# Reading an antibody interface, side chain by side chain

The target is a YbjN domain-containing protein from Bacteroidales: MRQEEIVNEIIKKCGNAEIIPSMGWHFMYNGRNFFYITGKDDGMIRFCIPHLVKADGYDVTQLSEAINDTNRSVKFIKVVKLDCGSVSLNYDHKTSPDETAADIVSHIITALDFASAYLLNKLKRK

The starting binder is an antibody Fv: VH: QVQLQESGPGLVKPSQTLSLTCSFSGFKLTTDQVGVGWIRQPSGKGLEWLAHILATDSKSYNPSLKSRLTISKDTSKNQVSLKITSVTAADTAVYFCAHIKFIIYYFDYWGQGTLVTVSS VL: DIQMTQSTSSLSASVGDRVTITCRASQSILNGLNWYQQKPGKAVKLLIYYSSNLASGVPSRFSGSGSGTDYTLTISSLQQEDFATYFCQQGYGPSTTFGQGTKLEIK

Here is the predicted structure of the unmutated complex.
């Protein structure tokens, strides 16, 4: 599966994609910043929503419980608190020879958007 | 090209067990994000979800019917089976199987359906 | 159980009309709402997934919107082939439910 095919599906679904040198591609979907992270061809594709929330805006226990609940409830998504205090969501997908970009790109984007909404809803009323 | 086809007995007597098979092609139940589900529709009525099974072998059942339903898969044959015990006339319906994408659960490809009539 | 309500069971319209079909969930489903079309004697077809995403091969005159508990399917200019029954379905959790359906008929 080639980077070009993935980017074409991003543009088809989201309307645009902007290259970020040495990192990958930035795009907007449903009011959120998404990244398709490019790297070595190791049969893995990474999409992420960086900086969804800042940890310092929440009680430590509340945030930890919401992160844990989201990781337990929404499959294939990793919600992580980074050292900088940002909370980000990642979807890492191992490609198979049978797959096309059309099979997976829309699914990954909607899964990340749902997971972000799920986390934010858990945080909304504390 | 994803395709699904239901097969079933057509006619079943009350109190018997209804057995249905979904044969599919264009995907395999080895992909983590996919599954197969069963939906039925009595004549002139709406759609009622019955059960689904995911590639991970995770199973979910309609709570109002759970005690009567068993779903299983045979990955080597590309088949999913549903059994409904102790059938009554209320189980007369067209039965569909459908391909599922999950995380958000939706049925993107459906079979044509098979009619099952429960009659003495 | 999350109940899905389509308050209108039947709707009459003419070719060229703009048609809106509504669906309400008994609790918030975070855009986990999908729309299906069924014509007599035909397989069910996915139209919209995740509230507003058009499924592959579905004409652009179909659109979905909504959030929380209230969702709509819109057909911007009704065509002869669009007379069918439309179902909403929540995919928020693994225990999914359908609305009762809205039958769209020729006026």
């Amino acid at each position: 599966m080639r980077q070009e095919e993935i980017v074409n599906e991003i543009i088809k679904k989201c309307g645009n994609a902007e290259i970020i040198p040495s990192m990958g591609w930035h795009f907007m979907y449903n009011g959120r910043n998404f990244f398709y992270i490019t790297g070595k061809d190791d049969g893995m594709i990474r999409f992420c929503i960086p900086h969804l929330v800042k940890a310092d805006g929440y009680d430590v226990t509340q945030l930890s419980e919401a992160i844990n609940d989201t990781n337990r409830s929404v499959k294939f998504i990793k919600v992580v608190k980074l050292d900088c205090g940002s909370v980000s969501l990642n979807y890492d997908h191992k490609t198979s020879p049978d797959e096309t970009a059309a099979d997976i790109v829309s699914h990954i984007i909607t899964a990340l958007d749902f997971a972000s909404a799920y986390l934010l809803n858990k945080l909304k009323r504390k | 090209q994803v395709q699904l086809q239901e097969s079933g007995p057509g006619l079943v007597k009350p109190s018997q067990t209804l057995s249905l098979t979904c044969s599919f092609s264009g995907f395999k139940l080895t992909t983590d994000q996919v599954g197969v589900g069963w939906i039925r529709q009595p004549s002139g009525k709406g759609l009622e979800w019955l059960a689904h099974i995911l590639a991970t072998d995770s199973k979910s059942y309609n709570p109002s019917l759970k005690s009567r339903l068993t779903i299983s898969k045979d990955t080597s044959k590309n088949q999913v089976s549903l059994k409904i015990t102790s059938v009554t006339a209320a189980d007369t319906a067209v039965y569909f199987c459908a391909h599922i994408k999950f995380i958000i659960y939706y049925f993107d490809y459906w079979g044509q359906g098979t009619l099952v009539t429960v009659s003495s | 159980d999350i109940q899905m309500t389509q308050s209108t069971s039947s709707l009459s319209a003419s070719v060229g009309d703009r048609v809106t079909i509504t669906c309400r969930a008994s609790q918030s489903i975070l855009n986990g709402l999908n729309w299906y079309q069924q014509k007599p004697g035909k397989a069910v077809k996915l139209l919209i997934y995740y509230s507003s995403n058009l499924a592959s091969g579905v004409p652009s005159r179909f659109s979905g919107s909504g959030s929380g508990t209230d969702y709509t399917l819109t057909i911007s200019s009704l065509q002869q082939e669009d007379f069918a029954t439309y179902f909403c379905q929540q995919g928020y959790g693994p225990s999914t439910t359908f609305g009762q359906g809205t039958k769209l008929e020729i006026k």

The site combines a helical stretch from Asp103 to Asn121 with loops around Phe76 and Asp98. Initially, VH loops rest against Phe76 and His107, while VL gathers around Phe114. Binder residues always carry VH or VL here, and unmarked residues belong to the target. Numbering is sequential along each chain.

Nothing here was measured in a lab: structures and outcomes alike are computed predictions. Each design is made from, and compared with, the best one so far, called the template.

## Design 1

If we swap VH aspartate 32 to glutamate and VL leucine 30 to tyrosine, does the binder hold on differently? Yes, its predicted hold is far weaker. In the template, VH Asp32 touches Phe76, and VL Leu30 nestles against Phe114, Tyr118 and Asn121. Both replacements are larger and may crowd the interface, but no reliable pose emerges, and neither can be blamed alone.

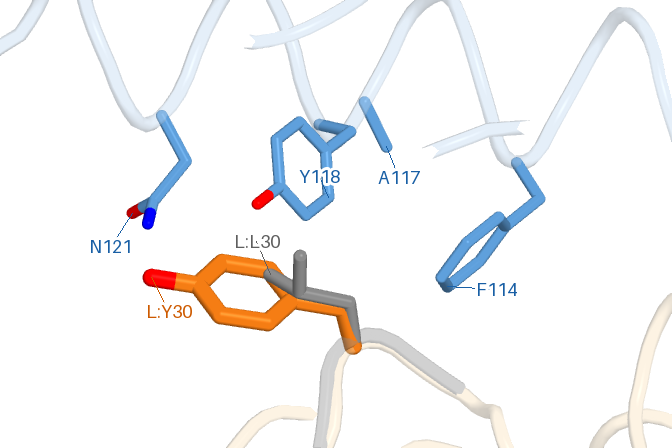
VL leucine 30 to tyrosine, overlaid on the template pose, with the old side chain gray, the new one orange, and target residues including Phe114 and Tyr118 blue. Throughout, dashed lines are the polar contacts of just the one model drawn; some don't hold up in repeat predictions, and the text doesn't count them.

## Design 2

How do VH isoleucine 104 to glycine and VL asparagine 53 to arginine change affinity? They are predicted to lower it sharply. VH Ile104 lies against Thr110 and Phe114, and VL Asn53 hydrogen-bonds to Lys13. The variant cannot be placed confidently. Glycine removes a hydrophobic side chain and arginine brings positive charge toward a lysine, so either could hurt.

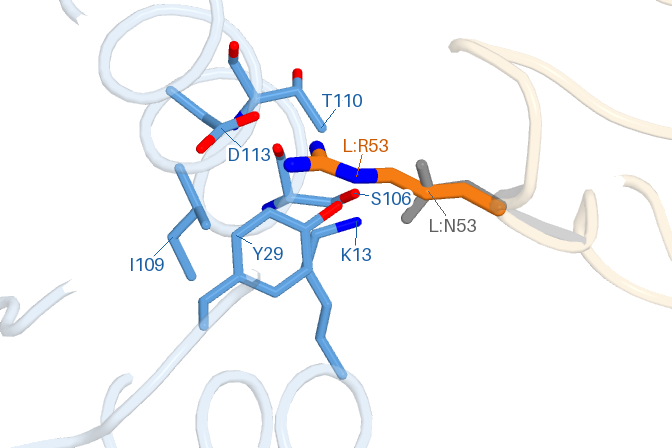
VL asparagine 53 to arginine, overlaid on the template pose near Lys13 and Tyr29.

## Design 3

Can the VH glutamine 33 to tyrosine variant out-bind the template? Yes, by a wide predicted margin. In this first VH loop, glutamine touches only His107. Tyrosine also reaches Phe76, His93 and Glu99, hydrogen-bonding to the last. Nearby, VH Lys28 and VH Thr31 gain hydrogen bonds to Asp98 and Ser96, although the third VH loop gives up some packing. The ring probably fills space that glutamine leaves open, steadying its loop. This becomes the template.

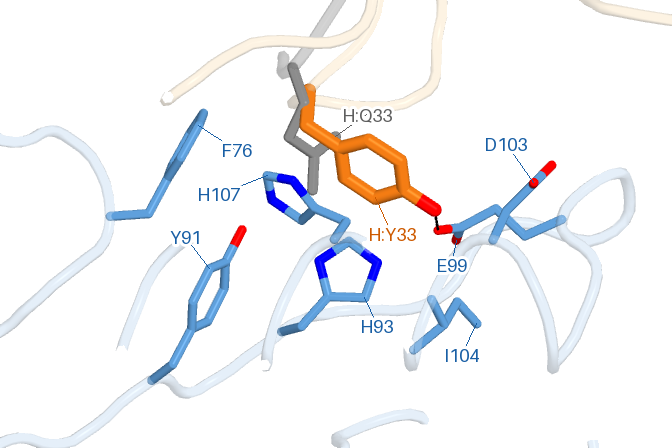
VH glutamine 33 to tyrosine among Phe76, His93, Glu99 and His107.

## Design 4

Does VH isoleucine 104 to valine impair binding? No, modelled binding stays about the same. Valine keeps the Phe114 contact and also touches Thr110, suggesting that a smaller branched hydrophobe is enough. A tie leaves the template unchanged.

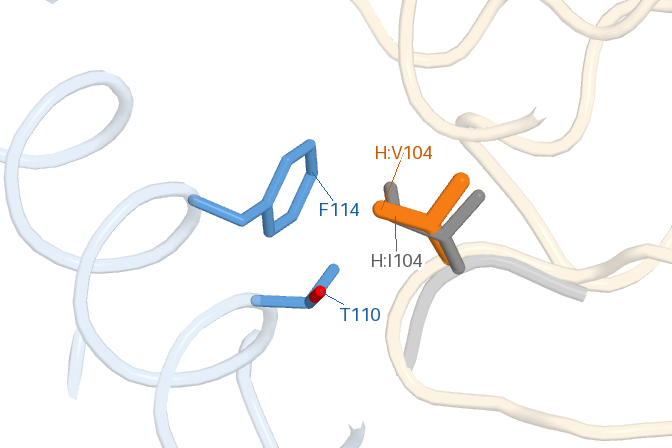
VH isoleucine 104 to valine beside Thr110 and Phe114.

## Design 5

Should VL tyrosine 49 to leucine go into affinity maturation? No, it is predicted to undermine binding badly. This framework tyrosine hydrogen-bonds to Lys13 and Ser106, whereas leucine makes no lasting contact. The shorter side chain, with no hydroxyl, apparently cannot engage these polar partners.

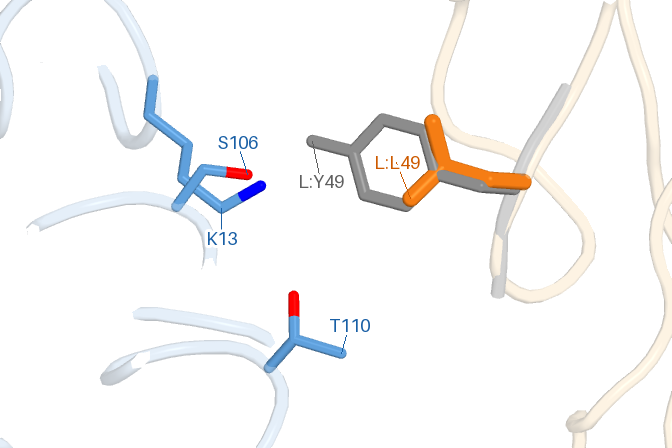
VL tyrosine 49 to leucine near Lys13, Ser106 and Thr110.

## Design 6

If we change VL tyrosine 50 to tryptophan, does the grip change? Yes, the computed grip is much weaker. From the second VL loop, tyrosine rests on Thr110, Asp113 and Phe114, hydrogen-bonding to Asp113 and the Phe114 backbone. Tryptophan yields no dependable pose, perhaps because it adds bulk and lacks the hydroxyl.

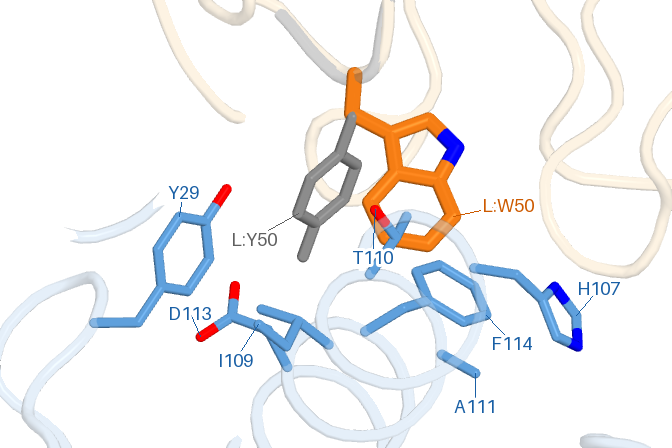
VL tyrosine 50 to tryptophan, overlaid on the template pose by Thr110, Asp113 and Phe114.

## Design 7

What do VH lysine 101 to phenylalanine and VH phenylalanine 102 to asparagine do to affinity? Predicted affinity falls steeply. In the template's third VH loop, the lysine forms a salt bridge with Asp103, while the phenylalanine leans on Phe76 and bonds through its backbone to His107. Losing either the charge or the hydrophobic contact could matter, but the variant's pose is too uncertain to tell.

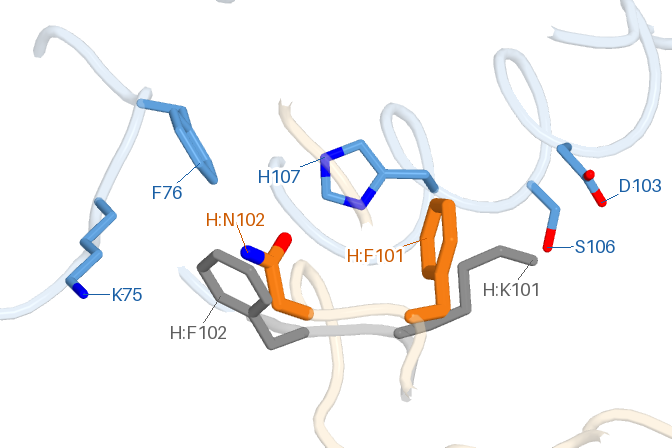
VH lysine 101 to phenylalanine and VH phenylalanine 102 to asparagine, overlaid on the template pose near Phe76, Asp103 and His107.

## Design 8

Can VL leucine 30 to isoleucine beat the template? No, the prediction is a tie. Isoleucine retains Phe114, Tyr118 and Asn121 and adds Ala117. This largely hydrophobic patch seems to accept either isomer, and the extra contact brings no evident gain. Leucine stays.

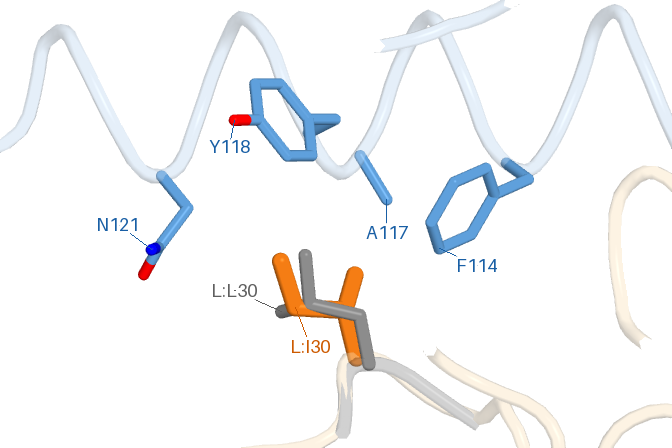
VL leucine 30 to isoleucine against Phe114, Ala117, Tyr118 and Asn121.

## Design 9

Does VH tyrosine 33 to isoleucine impair binding? Yes, severely, according to the prediction. Isoleucine touches the target's Ile104 and His107 but loses Phe76, His93 and Glu99. The neighboring hydrogen bonds to Ser96 and Asp98 also disappear. Hydrophobicity alone seems a poor replacement for tyrosine's reach and polar tip.

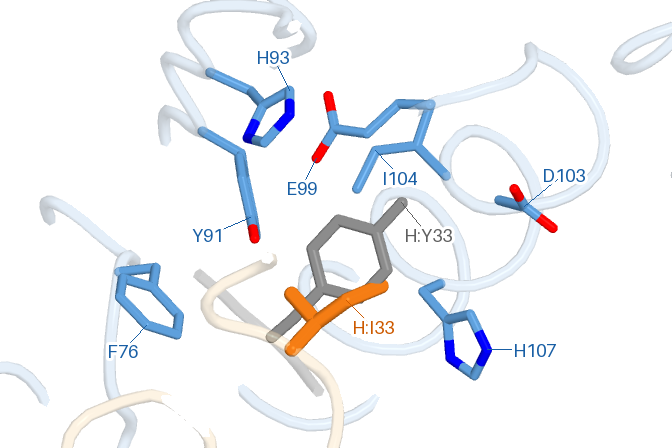
VH tyrosine 33 to isoleucine among the target's His93, Glu99, Ile104 and His107.

## Design 10

Should VH phenylalanine 102 to isoleucine be carried forward? Yes, it is predicted to boost binding. Isoleucine preserves the Phe76 contact and the backbone hydrogen bond to His107, and adds packing against Lys75. A compact branched side chain may fit this target loop better than a ring. This is the new template.

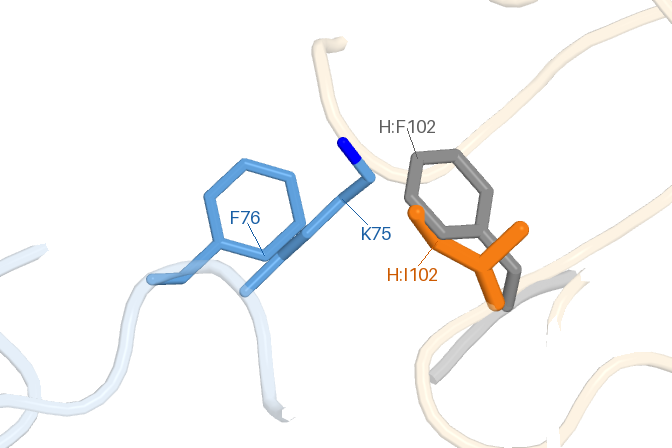
VH phenylalanine 102 to isoleucine beside Lys75 and Phe76.

## Design 11

If we switch VH aspartate 32 to arginine, does the binder hold on differently? Not really, its expected hold is much as before. Both residues touch Phe76. Asp98 trades a hydrogen bond with VH Lys28 for one with VH Thr30, and VH Tyr33 slips off Phe76. Charge seems to matter little here, and aspartate stays.

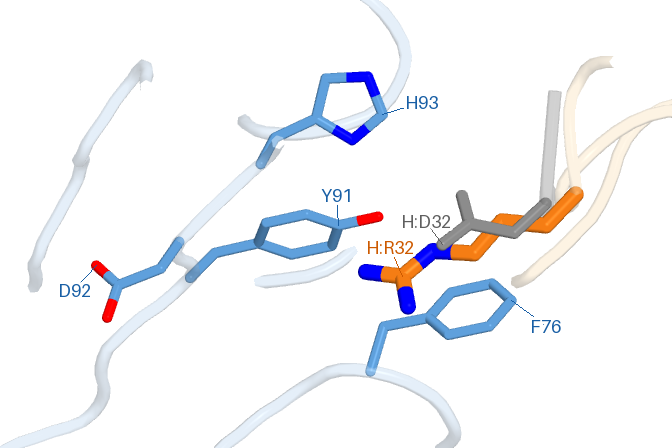
VH aspartate 32 to arginine near Phe76, Asp92 and His93.

## Design 12

How does VL leucine 30 to serine change affinity? It lowers predicted affinity greatly. Serine touches Phe114 and Ala117 but no longer reaches Tyr118 or Asn121. Since isoleucine is tolerated, the likely problem is that a small polar residue leaves this aromatic surface poorly covered.

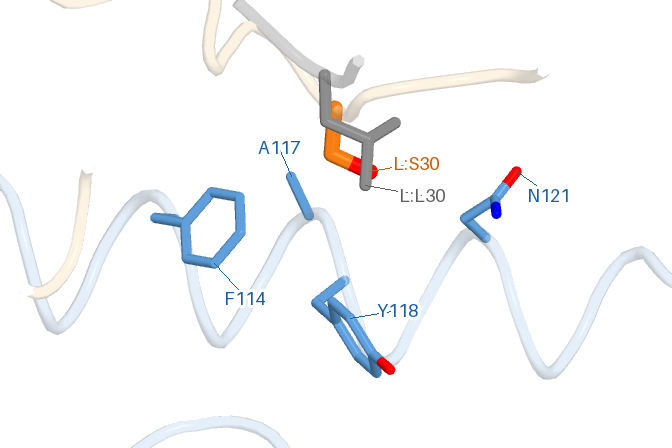
VL leucine 30 to serine facing Phe114, Ala117, Tyr118 and Asn121.

## Design 13

Can VL isoleucine 29 to tryptophan with VL leucine 30 to arginine out-bind the template? No, the pair is predicted to fall far short, with no trustworthy pose. VL Ile29 only grazes Phe114, so tryptophan might instead distort the first VL loop. Arginine puts a charge where leucine covers Phe114 and Tyr118. Their effects cannot be separated.

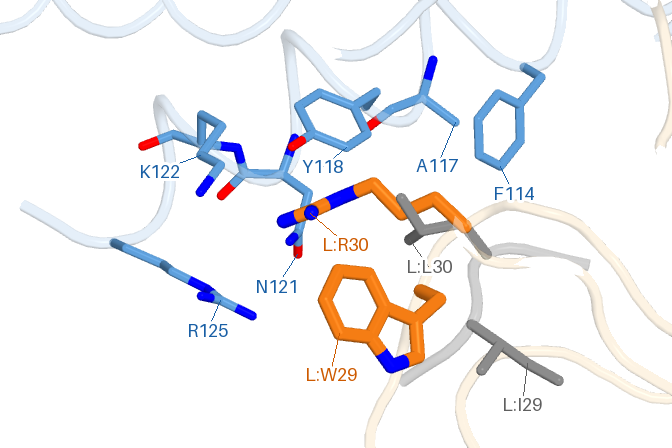
VL isoleucine 29 to tryptophan and VL leucine 30 to arginine, overlaid on the template pose near Phe114, Tyr118 and Asn121.

## Design 14

Does VH tyrosine 33 to aspartate impair binding? Yes, modelled binding is much worse. Of tyrosine's partners, aspartate keeps only Phe76, and the loop's hydrogen bonds to Ser96 and Asp98 vanish again. A short acid probably cannot span the gap, and Glu99 may repel it.

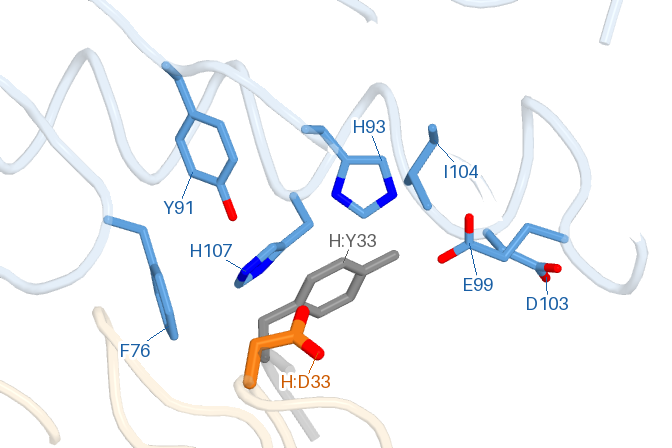
VH tyrosine 33 to aspartate among Phe76, His93, Glu99 and His107.

## Design 15

Should VH threonine 56 to aspartate and VH tyrosine 105 to aspartate go into affinity maturation? Yes, together they improve predicted binding and become the template. In the second VH loop, position 56 goes from no steady contact to brushing Lys75, while VH position 105 does the reverse. Some packing on Val74, Lys75 and Phe76 is lost elsewhere, so the contacts do not explain the gain. Added negative charge near Lys75 may help, but neither substitution can take individual credit.

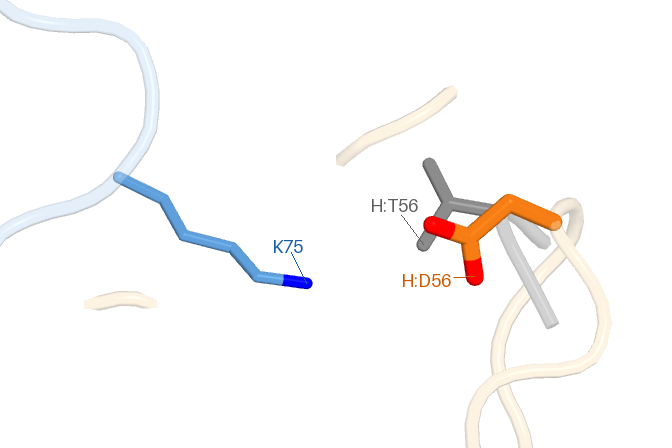
VH threonine 56 to aspartate near Lys75.

## Design 16

If we change VH lysine 28 to proline, is the hold any different? Not appreciably, in the prediction. Proline still touches Asp98 but loses lysine's backbone hydrogen bond to it, which suggests that this bond is dispensable. The template keeps lysine.

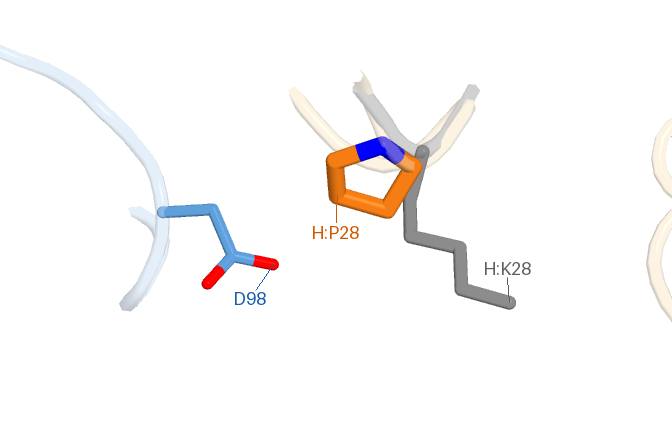
VH lysine 28 to proline beside Asp98.

## Design 17

How do VH phenylalanine 27 to tyrosine and VH isoleucine 103 to asparagine change affinity? They are expected to lower it. VH position 27 loses only a glancing contact with Asp98. At VH position 103, isoleucine lies against His107, Ala111 and Phe114, whereas asparagine keeps Ala111 and shifts to Val74 and Lys75, bonding to the latter's backbone. That bond may not repay the lost hydrophobic packing, although neither substitution is tested alone.

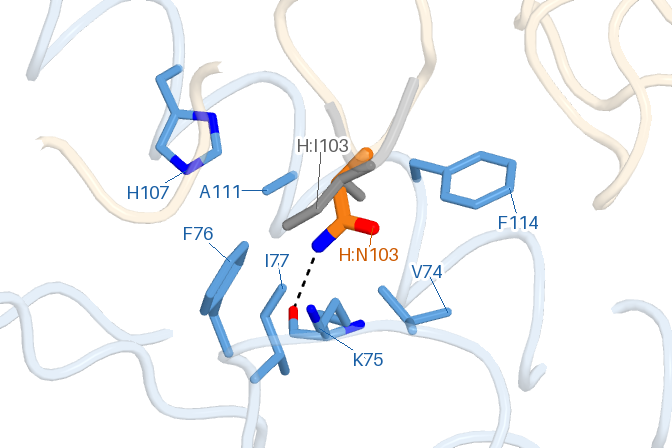
VH isoleucine 103 to asparagine among Val74, Lys75, His107, Ala111 and Phe114.

## The resulting binder

Design 15 ranks best, with predicted binding far better than the start. It carries four VH substitutions: glutamine 33 to tyrosine, threonine 56 to aspartate, phenylalanine 102 to isoleucine and tyrosine 105 to aspartate.

Its sequence is: VH: QVQLQESGPGLVKPSQTLSLTCSFSGFKLTTDYVGVGWIRQPSGKGLEWLAHILADDSKSYNPSLKSRLTISKDTSKNQVSLKITSVTAADTAVYFCAHIKIIIDYFDYWGQGTLVTVSS VL: DIQMTQSTSSLSASVGDRVTITCRASQSILNGLNWYQQKPGKAVKLLIYYSSNLASGVPSRFSGSGSGTDYTLTISSLQQEDFATYFCQQGYGPSTTFGQGTKLEIK

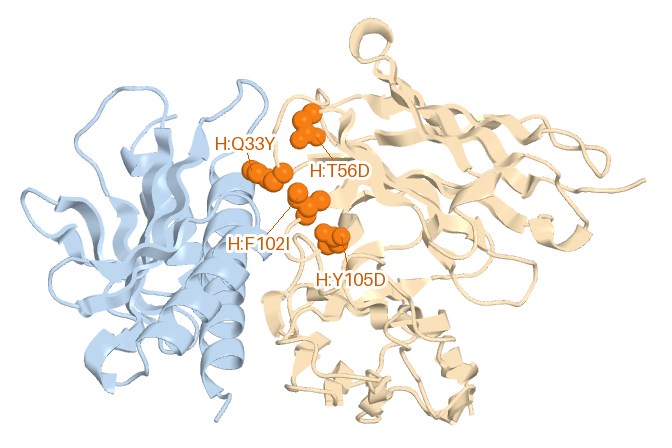
The final complex, with the target pale blue, the binder pale orange and side chains that differ from the start as orange spheres.

## What this target wants

The predictions favor tyrosines where packing and hydrogen bonding meet: VH Tyr33 at His93, Glu99 and His107, and VL Tyr50 at Asp113 and Phe114. They also favor VL Tyr49 reaching toward Lys13.

Branched hydrophobes suit the aromatic surfaces. The predictions favor leucine or isoleucine at VL 30 and isoleucine or valine at VH 104, both against Phe114, and isoleucine at VH 102 against Phe76. Paired substitutions give more tentative support to VH Ile103, the VH Lys101 salt bridge to Asp103, and aspartates at VH 56 and VH 105. VH 28 tolerates proline, and VH 32 tolerates arginine.

The predictions argue against glutamine, isoleucine or aspartate at VH 33, a small polar residue at VL 30, leucine at VL 49 and tryptophan at VL 50.